# Tuning an antibody against a Chryseobacterium TonB domain protein

The starting design is an antibody Fv, a pair of heavy and light variable domains, set against a TonB C-terminal domain-containing protein from Chryseobacterium. Its heavy-chain loops form most of the interface, with the light chain covering an adjoining patch. All structures and outcomes here are computed predictions, and none has been measured.

Target sequence: MKKLIVLVLLISFAKVFAQENAMPNKEIVSSNNNIYEEVDKMPEYPGGLNLFRKNFSQNFDISKINGSGTMKSEVQFVISKEGMITDITVTGNNRSMNKEMERTIKALSITRWKPAEIKGYPVKYKFRLPMTMNL

Starting design: VH: QVELVQSGAEVKKPGESLKISCKGSGYDFTELPIGWVRQAPGKGLEWMGIINPRLSVTRYSPSFQGQVTISADKSISTAYLQWSSLKASDTAMYYCATERPGYNEFAYWGQGTLVTVSS VL: DIALTQPASVSGSPGQSITISCTGTSSNIGAFDSVSWYQQHPGKAPKLMIYDVSNRPSGVSNRFSGSKSGNTASLTISGLQAEDEADYYCSSPTDNGQYRVFGGGTKLTVL

A model of the two together, with the target as the first chain:
């Protein structure tokens, strides 16, 4: 049985160039725990985002997915001020795909990122990773 | 003040089980990974594995996969390293550590736990 | 595992500069800007001296500096002092960042 499996990894860069209205001053940034989607410096995966996609794809186990046709999920996770993955949530129309999305991000949570920055200070950042499968 | 305090030295026989501990204090234990490093007598450092204590996710070097178990109990800020069946070659100093460079600009090591396995 | 290669020993006189090399591959040192260096005195836990190739943690003397070129990282100690006599280990991510490896270690002797 030969199925064409098309994995589309979309990393949503929720950045708005020149958006200034939600950016706190330097002192406030260093002391708060807000989670941002708009930052001065994006978080960096060691080796770059292409390596993150490769590691995700290598960890993602298609054999655990039940169902056929088009399936869509989005995993969201927070990258802490320390560069650790936290607060993983998944939405989507297939329960086994959602479980595997979560498991895969947890498996990658060992690797520390360089955290996002606002005005040179590390901040919490929310990453969104949508995924579409056709089985 | 960040501190990692390890359990005391152990003298064991081959085939026995063992669980050693590493307690973190002075910081949010769930915000830093805890790693384990082995140093056999007169030898160099060997990276064994690491745990994300918030999510209870572990990663091992290939040399230690299946040889030890790394775990954590975040409710008491403690990481563990355990063997189900010790070998004489497990005789070593075992360190826990957080390797956290960057904006905090420091890393912390436990004092070490000497494990001696002899018949 | 791919080991990082360090000289077994280096030596220098007080006041001199010395350099300890750490050679890996394009899959570890060559792929990541995350080389760390550790100092270990006899009977003591290791101490982080350099992280991310060239950064010093707070409290580490500016006599210690790090660099990298291609697959080789270097630790340089200037103004060598008696207390610098110790073992030195490098470390890098490997296997697409899935784990880390140490170098074999270098014994620094201050004559």
């Amino acid at each position: 049985m030969k199925k064409l499996i098309v994995l589309v990894l979309l990393i949503s860069f929720a950045k708005v160039f020149a958006q200034e209205n939600a950016m706190p001053n330097k002192e406030i940034v260093s002391s708060n725990n807000n989670i941002y989607e708009e930052v001065d410096k994006m978080p960096e995966y060691p080796g770059g985002l292409n390596l993150f996609r490769k590691n995700f794809s290598q960890n993602f186990d298609i054999s655990k997915i039940n169902g056929s046709g088009t399936m869509k999920s989005e995993v969201q996770f927070v990258i802490s001020k320390e560069g650790m993955i936290t607060d993983i949530t998944v939405t989507g129309n297939n329960r086994s795909m959602n479980k595997e999305m979560e498991r895969t991000i947890k498996a990658l949570s060992i690797t520390r990122w360089k955290p996002a920055e606002i005005k040179g200070y590390p901040v919490k950042y929310k990453f969104r990773l949508p995924m579409t499968m056709n089985l | 003040q960040v501190e990692l305090v390890q359990s005391g030295a152990e003298v064991k026989k081959p085939g026995e089980s063992l669980k050693i501990s590493c307690k973190g204090s002075g910081y949010d234990f769930t915000e830093l990974p805890i790693g384990w490093v082995r140093q056999a007598p007169g030898k160099g450092l060997e990276w064994m594995g690491i745990i994300n204590p918030r999510l209870s996710v572990t990663r091992y070097s290939p040399s230690f996969q299946g040889q030890v178990t790394i775990s954590a109990d975040k409710s008491i800020s403690t990481a563990y390293l355990q063997w189900s069946s010790l070998k004489a070659s497990d005789t070593a100093m075992y360190y826990c550590a957080t390797e956290r460079p960057g904006y905090n600009e420091f890393a912390y090591w436990g004092q070490g736990t000497l494990v001696t396995v002899s018949s | 595992d791919i080991a990082l290669t360090q000289p077994a020993s280096v030596s220098g006189s007080p006041g001199q500069s010395i350099t300890i090399s750490c050679t890996g591959t394009s899959s570890n040192i060559g792929a990541f800007d995350s080389v760390s260096w550790y100092q270990q005195h006899p009977g003591k836990a290791p101490k982080l001296m350099i992280y991310d190739v060239s950064n010093r943690p707070s409290g580490v003397s500016n006599r210690f500096s790090g660099s990298k070129s291609g697959n080789t990282a270097s630790l340089t100690i200037s103004g060598l002092q008696a207390e610098d006599e110790a073992d030195y280990y490098c470390s890098s991510p490997t296997d697409n960042g899935q784990y880390r490896v140490f170098g074999g270690g270098t014994k620094l002797t201050v004559l």

Numbering runs sequentially along each chain, not by an antibody scheme. CDR-H2 lies across target Lys106 to Ile110, CDR-H1 meets target Glu82 and Met84, and CDR-H3 reaches target Arg112. Light Phe32 and Asn96 sit by target Leu51, while light Asp52 forms a salt bridge with target Lys114. Each design is built from, and compared with, the best so far, called the reference.

1. What happens to affinity with heavy Pro101Glu and light Asn96Ile? The proline grazes target Arg112, while the asparagine rests on target Leu51 and hydrogen-bonds through its backbone to target Asn55. Predicted affinity falls sharply. The isoleucine keeps that bond but lies against target Asn55 and Gln58 instead of Leu51. Either this shift or the loss of proline's rigidity could be responsible.

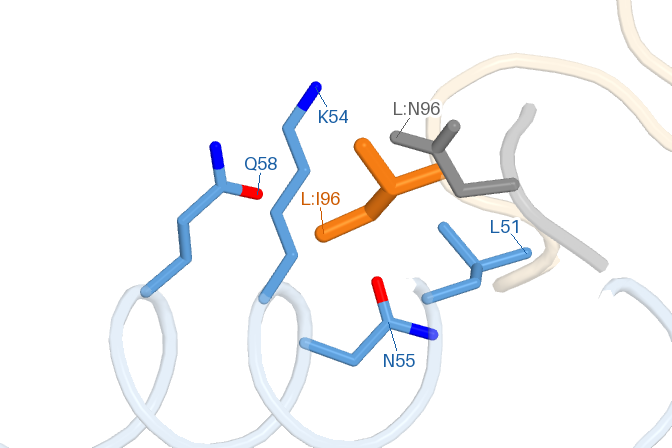
Light Asn96Ile, with the old side chain in gray, the new one in orange, and target Leu51, Lys54, Asn55 and Gln58 in blue. These views use one predicted model apiece and draw its polar contacts as dashes; the description keeps to bonds found in a majority of the models.

2. Do heavy Thr58Tyr and Arg59Phe reduce affinity? The threonine only brushes target Ile110, whereas the arginine lies against it and hydrogen-bonds to the backbone of target Ala107. Yes, modelled affinity decreases. The tyrosine stays peripheral, and the phenylalanine still meets Ile110 but cannot donate that hydrogen bond, a plausible cost. Light Asn96 also loses its packing with target Leu51.

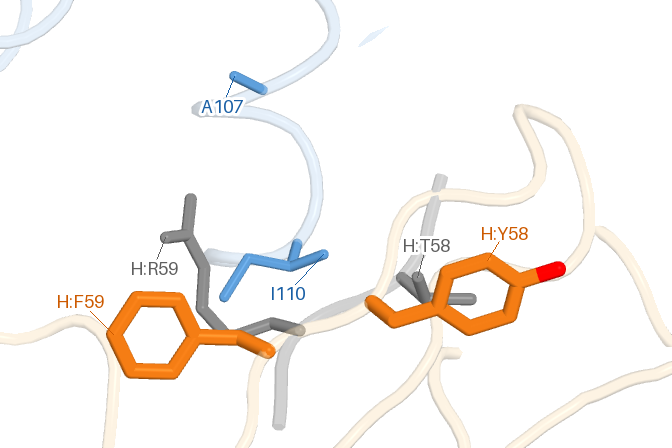
Heavy Arg59Phe and Thr58Tyr beside target Ala107 and Ile110.

3. Are heavy Pro101Glu and Tyr103His together enhancing, neutral or detrimental? The proline skims target Arg112, and the tyrosine lies against target Pro115, Glu117 and Pro122, hydrogen-bonding to the glutamate. The pair is predicted to be detrimental. Both new residues merely graze Arg112. Losing the tyrosine's contacts may matter, though the proline change could contribute too.

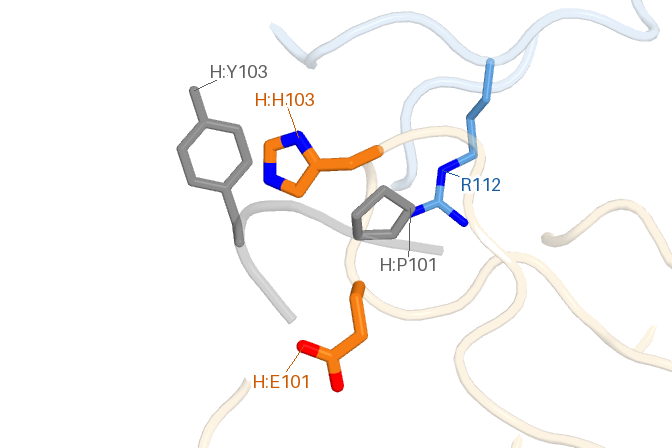
Heavy Tyr103His and Pro101Glu near target Arg112, with the old binder laid onto the new pose.

4. How do heavy Arg54Leu and light Phe32Ser alter recognition of the target? The arginine rests on target Thr86, and the phenylalanine covers target Pro46, Gly47 and Leu51. Predicted recognition is essentially unchanged, so the reference stays. Leucine still meets Thr86, but serine makes no lasting contact. A new hydrogen bond from heavy Arg59 to target Thr111, and packing between light Asn96 and target Lys54, may compensate.

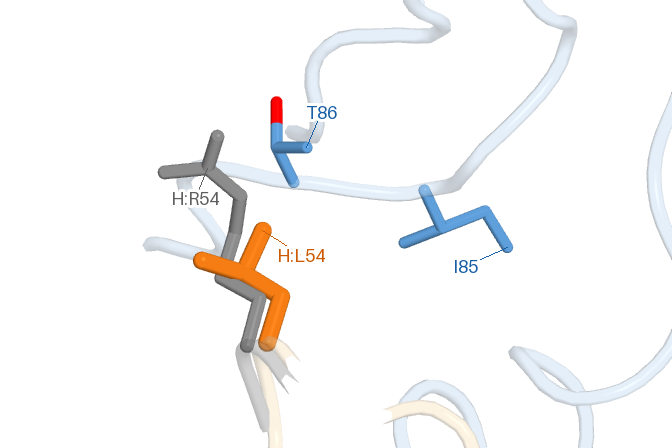
Heavy Arg54Leu next to target Ile85 and Thr86.

5. What happens to affinity when heavy Glu31Tyr is introduced? The glutamate presses against target Glu82, bringing like charges together. Computed affinity falls. Tyrosine keeps the contact without the repulsion, and heavy Asn104 now meets target Arg112, so the contacts do not explain the decline.

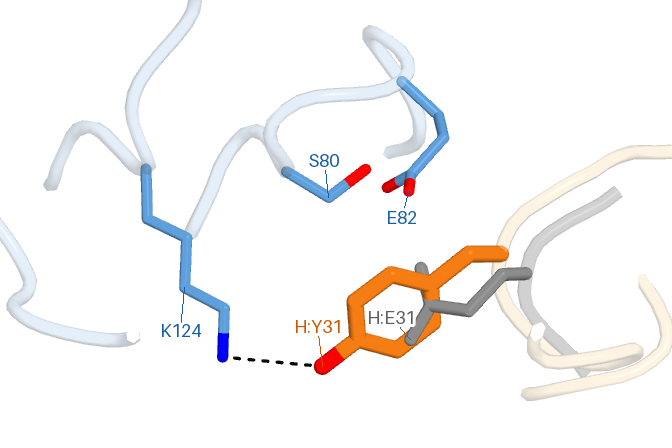
Heavy Glu31Tyr with target Ser80, Glu82 and Lys124.

6. Do heavy Pro33Tyr and light Asn96Asp weaken binding? The proline sits against target Met84 and Arg112, and the asparagine engages target Leu51 and Asn55. Yes, predicted affinity drops steeply. The tyrosine adds contact with target Ile110 and bonds to the backbone of target Ser109, but heavy Asn52 loses its own bond to that backbone, and heavy Val57 leaves target Ala107. The aspartate makes only faint contacts. The large ring may crowd CDR-H2, although the loosened light-chain contacts could matter as much.

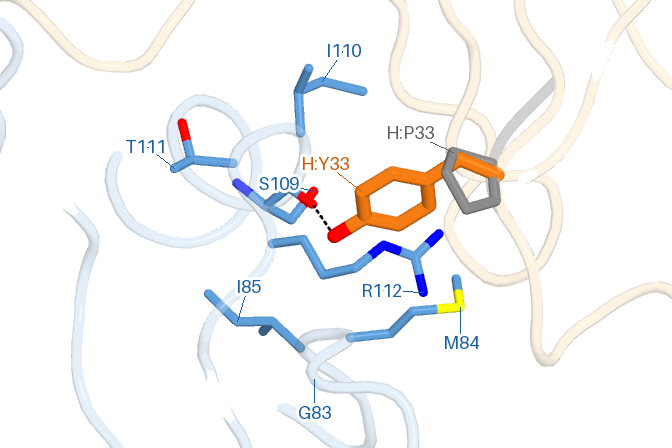
Heavy Pro33Tyr among target Met84, Ser109, Ile110 and Arg112.

7. Is the combination of heavy Arg100Ala and light Gln98Leu enhancing, neutral or detrimental? The arginine lies against target Arg112, another positive charge, while the glutamine brushes target Tyr45 and Asn55. It is predicted to be enhancing, and both changes enter the reference. The alanine's backbone hydrogen-bonds to Arg112, which also gains contact with heavy Leu32, and heavy Arg59 bonds to target Thr111. Light Leu98 only grazes the target, so relief of charge repulsion is the likelier explanation, though this design cannot separate the changes.

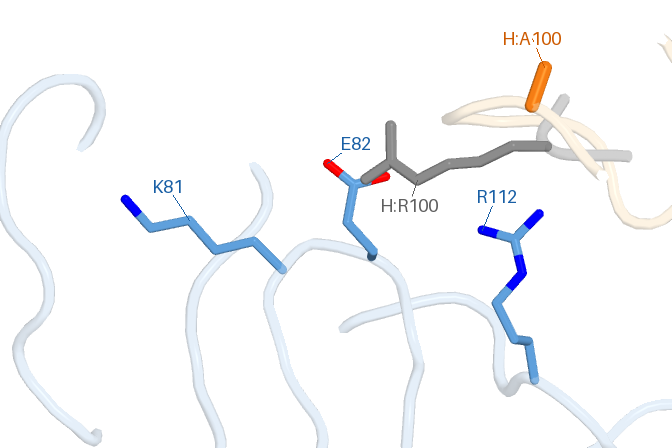
Heavy Arg100Ala near target Lys81, Glu82 and Arg112.

8. How does heavy Leu55Tyr alter recognition? The leucine only skims target Ile85, Ile88, Lys106 and Ser109. Modelled recognition improves, and the tyrosine is carried forward. It settles against target Ile88, Lys106 and Ser109, while heavy Glu99 gains contact with target Arg112. The longer aromatic side chain probably fills space that leucine leaves open.

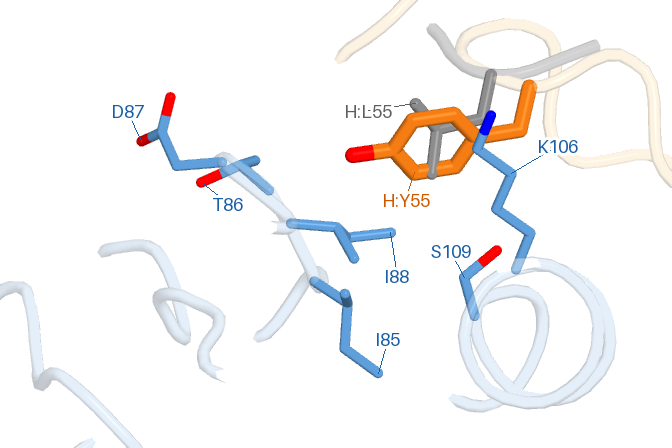
Heavy Leu55Tyr with target Ile85, Ile88, Lys106 and Ser109.

9. What does heavy Tyr55Gln do to affinity? It removes the ring lying against target Ile88, Lys106 and Ser109. Predicted affinity falls. Glutamine reaches the same area but touches it only lightly, suggesting that a flexible polar side chain is a poor substitute for a broad, flat one.

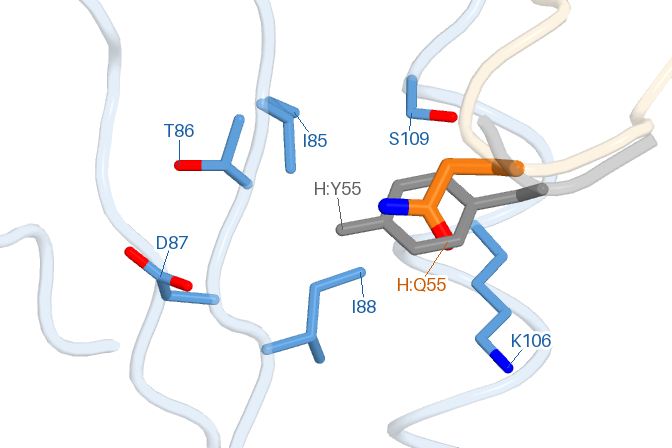
Heavy Tyr55Gln beside target Ile88, Lys106 and Ser109.

10. Does heavy Ile50Met reduce affinity? The isoleucine makes a hydrophobic contact with target Ile110. No, computed affinity seems steady, and the reference is kept. Methionine preserves the contact, although heavy Val57 loses its own with Ile110. Either nonpolar side chain appears adequate here.

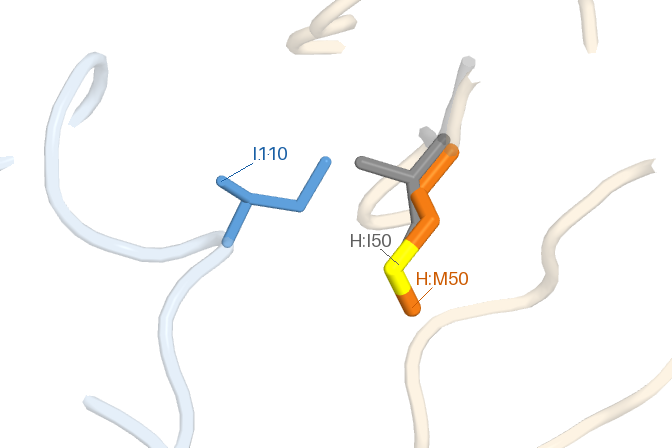
Heavy Ile50Met next to target Ile110.

11. Do heavy Tyr55His and Ala100Trp help, harm or make no difference? The tyrosine rests on target Ile88, Lys106 and Ser109, and the alanine's backbone bonds to target Arg112. They are predicted to do substantial harm. Histidine bonds to the backbone of target Ile85 and still meets Lys106, but gives up the other packing. Tryptophan keeps the backbone bond without adding contacts of its own. Lost packing is a likely cause, and the extra bulk in CDR-H3 may be another.

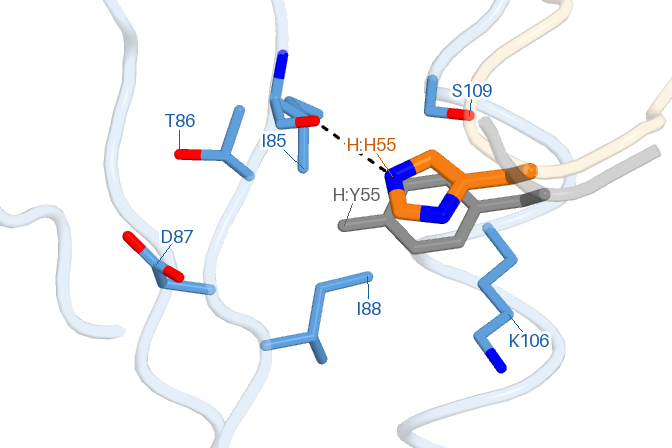
Heavy Tyr55His with target Ile85, Ile88, Lys106 and Ser109.

12. How do heavy Glu31Tyr and Pro33Leu affect recognition? In this reference, the glutamate only brushes target Glu82 and Met84, and the proline rests on Met84. Predicted recognition improves, and both changes are kept. The tyrosine lies along target Ser80, Glu82 and Met84, with its backbone bonding to target Arg112. The leucine spans target Met84, Ile110, Thr111 and Arg112. Heavy Tyr27 gains a hydrogen bond to target Glu82 and heavy Tyr55 gains one to the backbone of target Ile85, while heavy Arg59 loses its hydrogen bonds. Since Glu31Tyr alone fares worse in design 5, its effect may depend on the leucine or on the intervening changes.

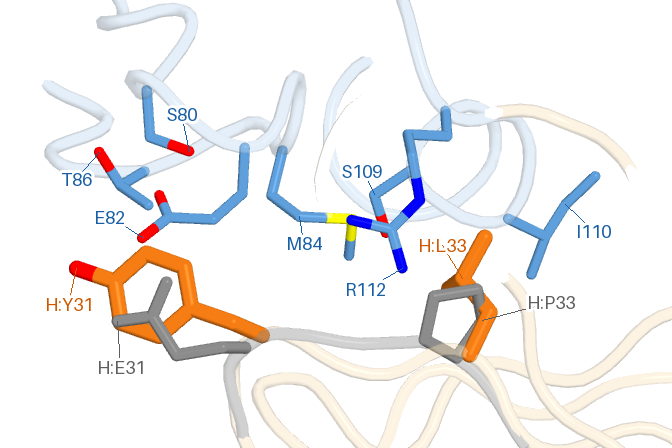
Heavy Pro33Leu and Glu31Tyr among target Ser80, Glu82, Met84, Ile110 and Arg112.

13. What happens to affinity with heavy Tyr55Gln and light Phe32Asn? The tyrosine bonds to target Ile85 and lies against target Ile88, Lys106 and Ser109, while the phenylalanine covers target Pro46, Gly47 and Leu51. Modelled affinity falls sharply. Glutamine retains only the hydrogen bond, and asparagine finds no stable contact. Heavy Leu33 also parts from target Thr111 and Arg112, and heavy Gly102 loses its backbone bond to target Glu82. Removing both rings seems to loosen the wider interface, despite new hydrogen bonds elsewhere.

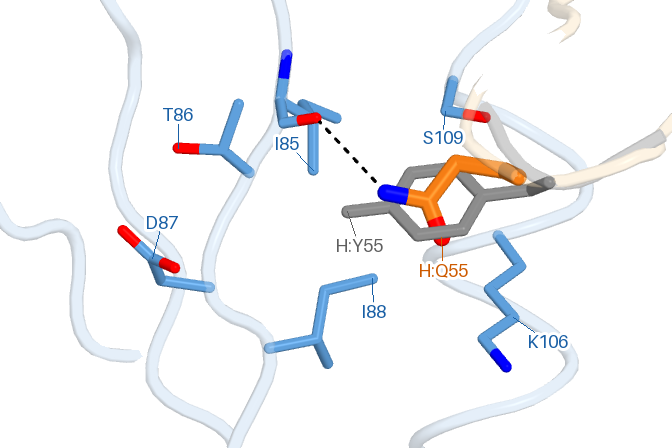
Heavy Tyr55Gln near target Ile85, Ile88, Lys106 and Ser109.

14. Does heavy Tyr55Gln by itself reduce this reference's affinity? The tyrosine starts with the same hydrogen bond and packing as in design 13. Yes, predicted affinity decreases greatly. Glutamine again keeps the bond to target Ile85 without the packing, and heavy Leu33 and Glu99 both lose contact with target Arg112. This change alone suffices for a large loss, perhaps because the ring helps seat the neighbouring loops.

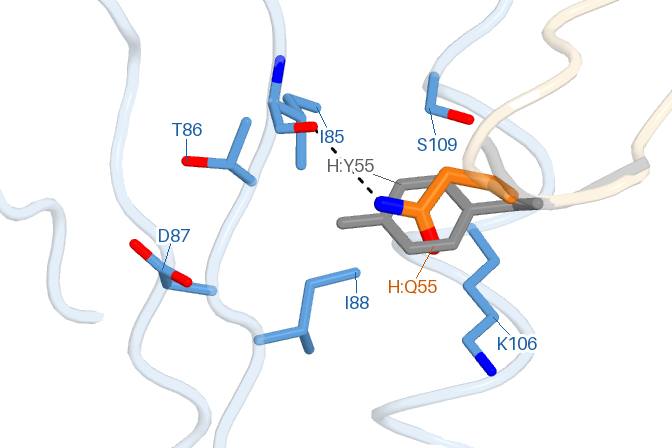
Heavy Tyr55Gln alongside target Ile85 to Ile88, Lys106 and Ser109.

15. Is the reversion light Leu98Gln enhancing, neutral or detrimental? The leucine makes glancing contact with target Tyr45, Asn55, Leu108 and Ile110. The computed effect is neutral, so leucine stays. Glutamine is similarly peripheral, which suggests that the gain in design 7 comes mainly from heavy Arg100Ala.

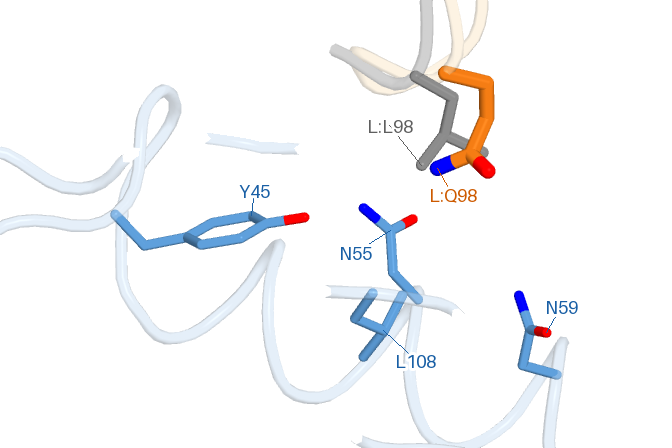
Light Leu98Gln with target Tyr45, Asn55, Asn59 and Leu108.

16. How do heavy Thr30Ser and Ser56Asp alter recognition? Neither original residue touches the target consistently. Predicted recognition is about the same, and the reference stands. The replacements also stay out of contact, which probably explains why even an added charge is tolerated.

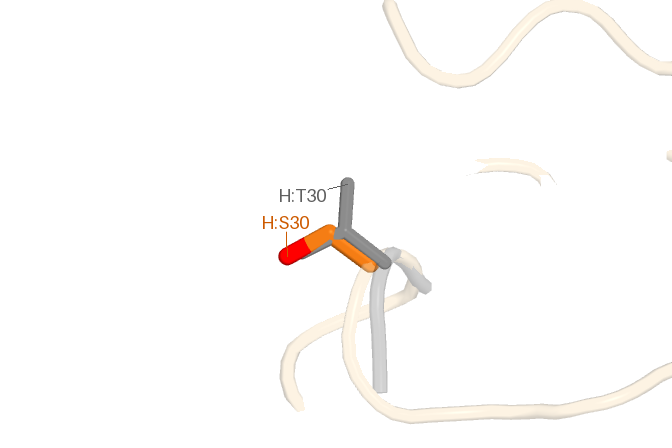
Heavy Thr30Ser, with no target residue close enough to draw.

17. What happens to affinity with heavy Thr58Phe and Tyr103His? The threonine grazes target Ile110, and the tyrosine now engages target Arg112 through its own backbone. Modelled affinity holds steady, and neither change is adopted. Phenylalanine remains at the margin, while histidine keeps the backbone bond. Unlike in design 3, the tyrosine has no firm side-chain contacts to lose, which may account for the tolerance.

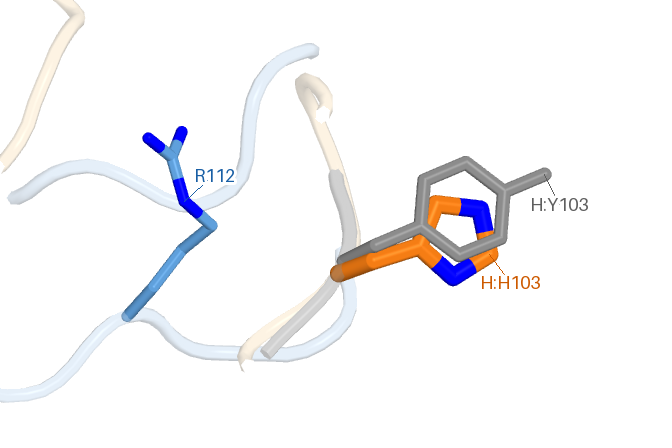
Heavy Tyr103His beside target Arg112.

The best overall is design 12, carrying heavy Glu31Tyr, Pro33Leu, Leu55Tyr and Arg100Ala with light Gln98Leu. It is predicted to be far better than the start, and its interface is modelled with confidence.

Final design: VH: QVELVQSGAEVKKPGESLKISCKGSGYDFTYLLIGWVRQAPGKGLEWMGIINPRYSVTRYSPSFQGQVTISADKSISTAYLQWSSLKASDTAMYYCATEAPGYNEFAYWGQGTLVTVSS VL: DIALTQPASVSGSPGQSITISCTGTSSNIGAFDSVSWYQQHPGKAPKLMIYDVSNRPSGVSNRFSGSKSGNTASLTISGLQAEDEADYYCSSPTDNGLYRVFGGGTKLTVL

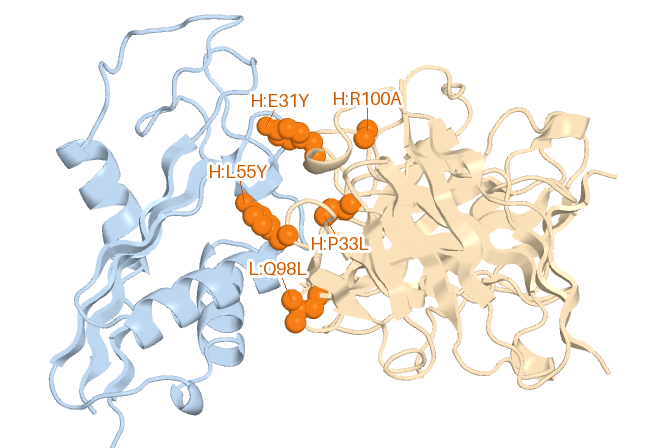
The whole final complex, with the target in pale blue, the binder in pale orange and side chains that differ from the start as orange spheres.

For this target, the predictions favor broad packing by the heavy chain. The clearest preference is tyrosine at heavy position 55, against target Ile88, Lys106 and Ser109. Glutamine falls short there even when it keeps the hydrogen bond. Heavy Tyr31 and Leu33 are favored as a pair around target Met84. Near target Arg112, the favored arrangement is a small, uncharged residue at heavy position 100, with backbone hydrogen bonding from CDR-H3 and a salt bridge from heavy Glu99.

Supporting contacts come from a nonpolar side chain at heavy position 50 on target Ile110, heavy Asn52 at target Ser109, and light Asp52 at target Lys114. Heavy positions 30 and 56 and light position 98 tolerate the changes tried.

The predictions argue against removing heavy Tyr55 or placing a positive charge beside target Arg112. They also suggest caution with large aromatics at heavy positions 33 and 100, and with replacing heavy Arg59, heavy Pro101 or light Asn96, though that evidence comes only from paired changes.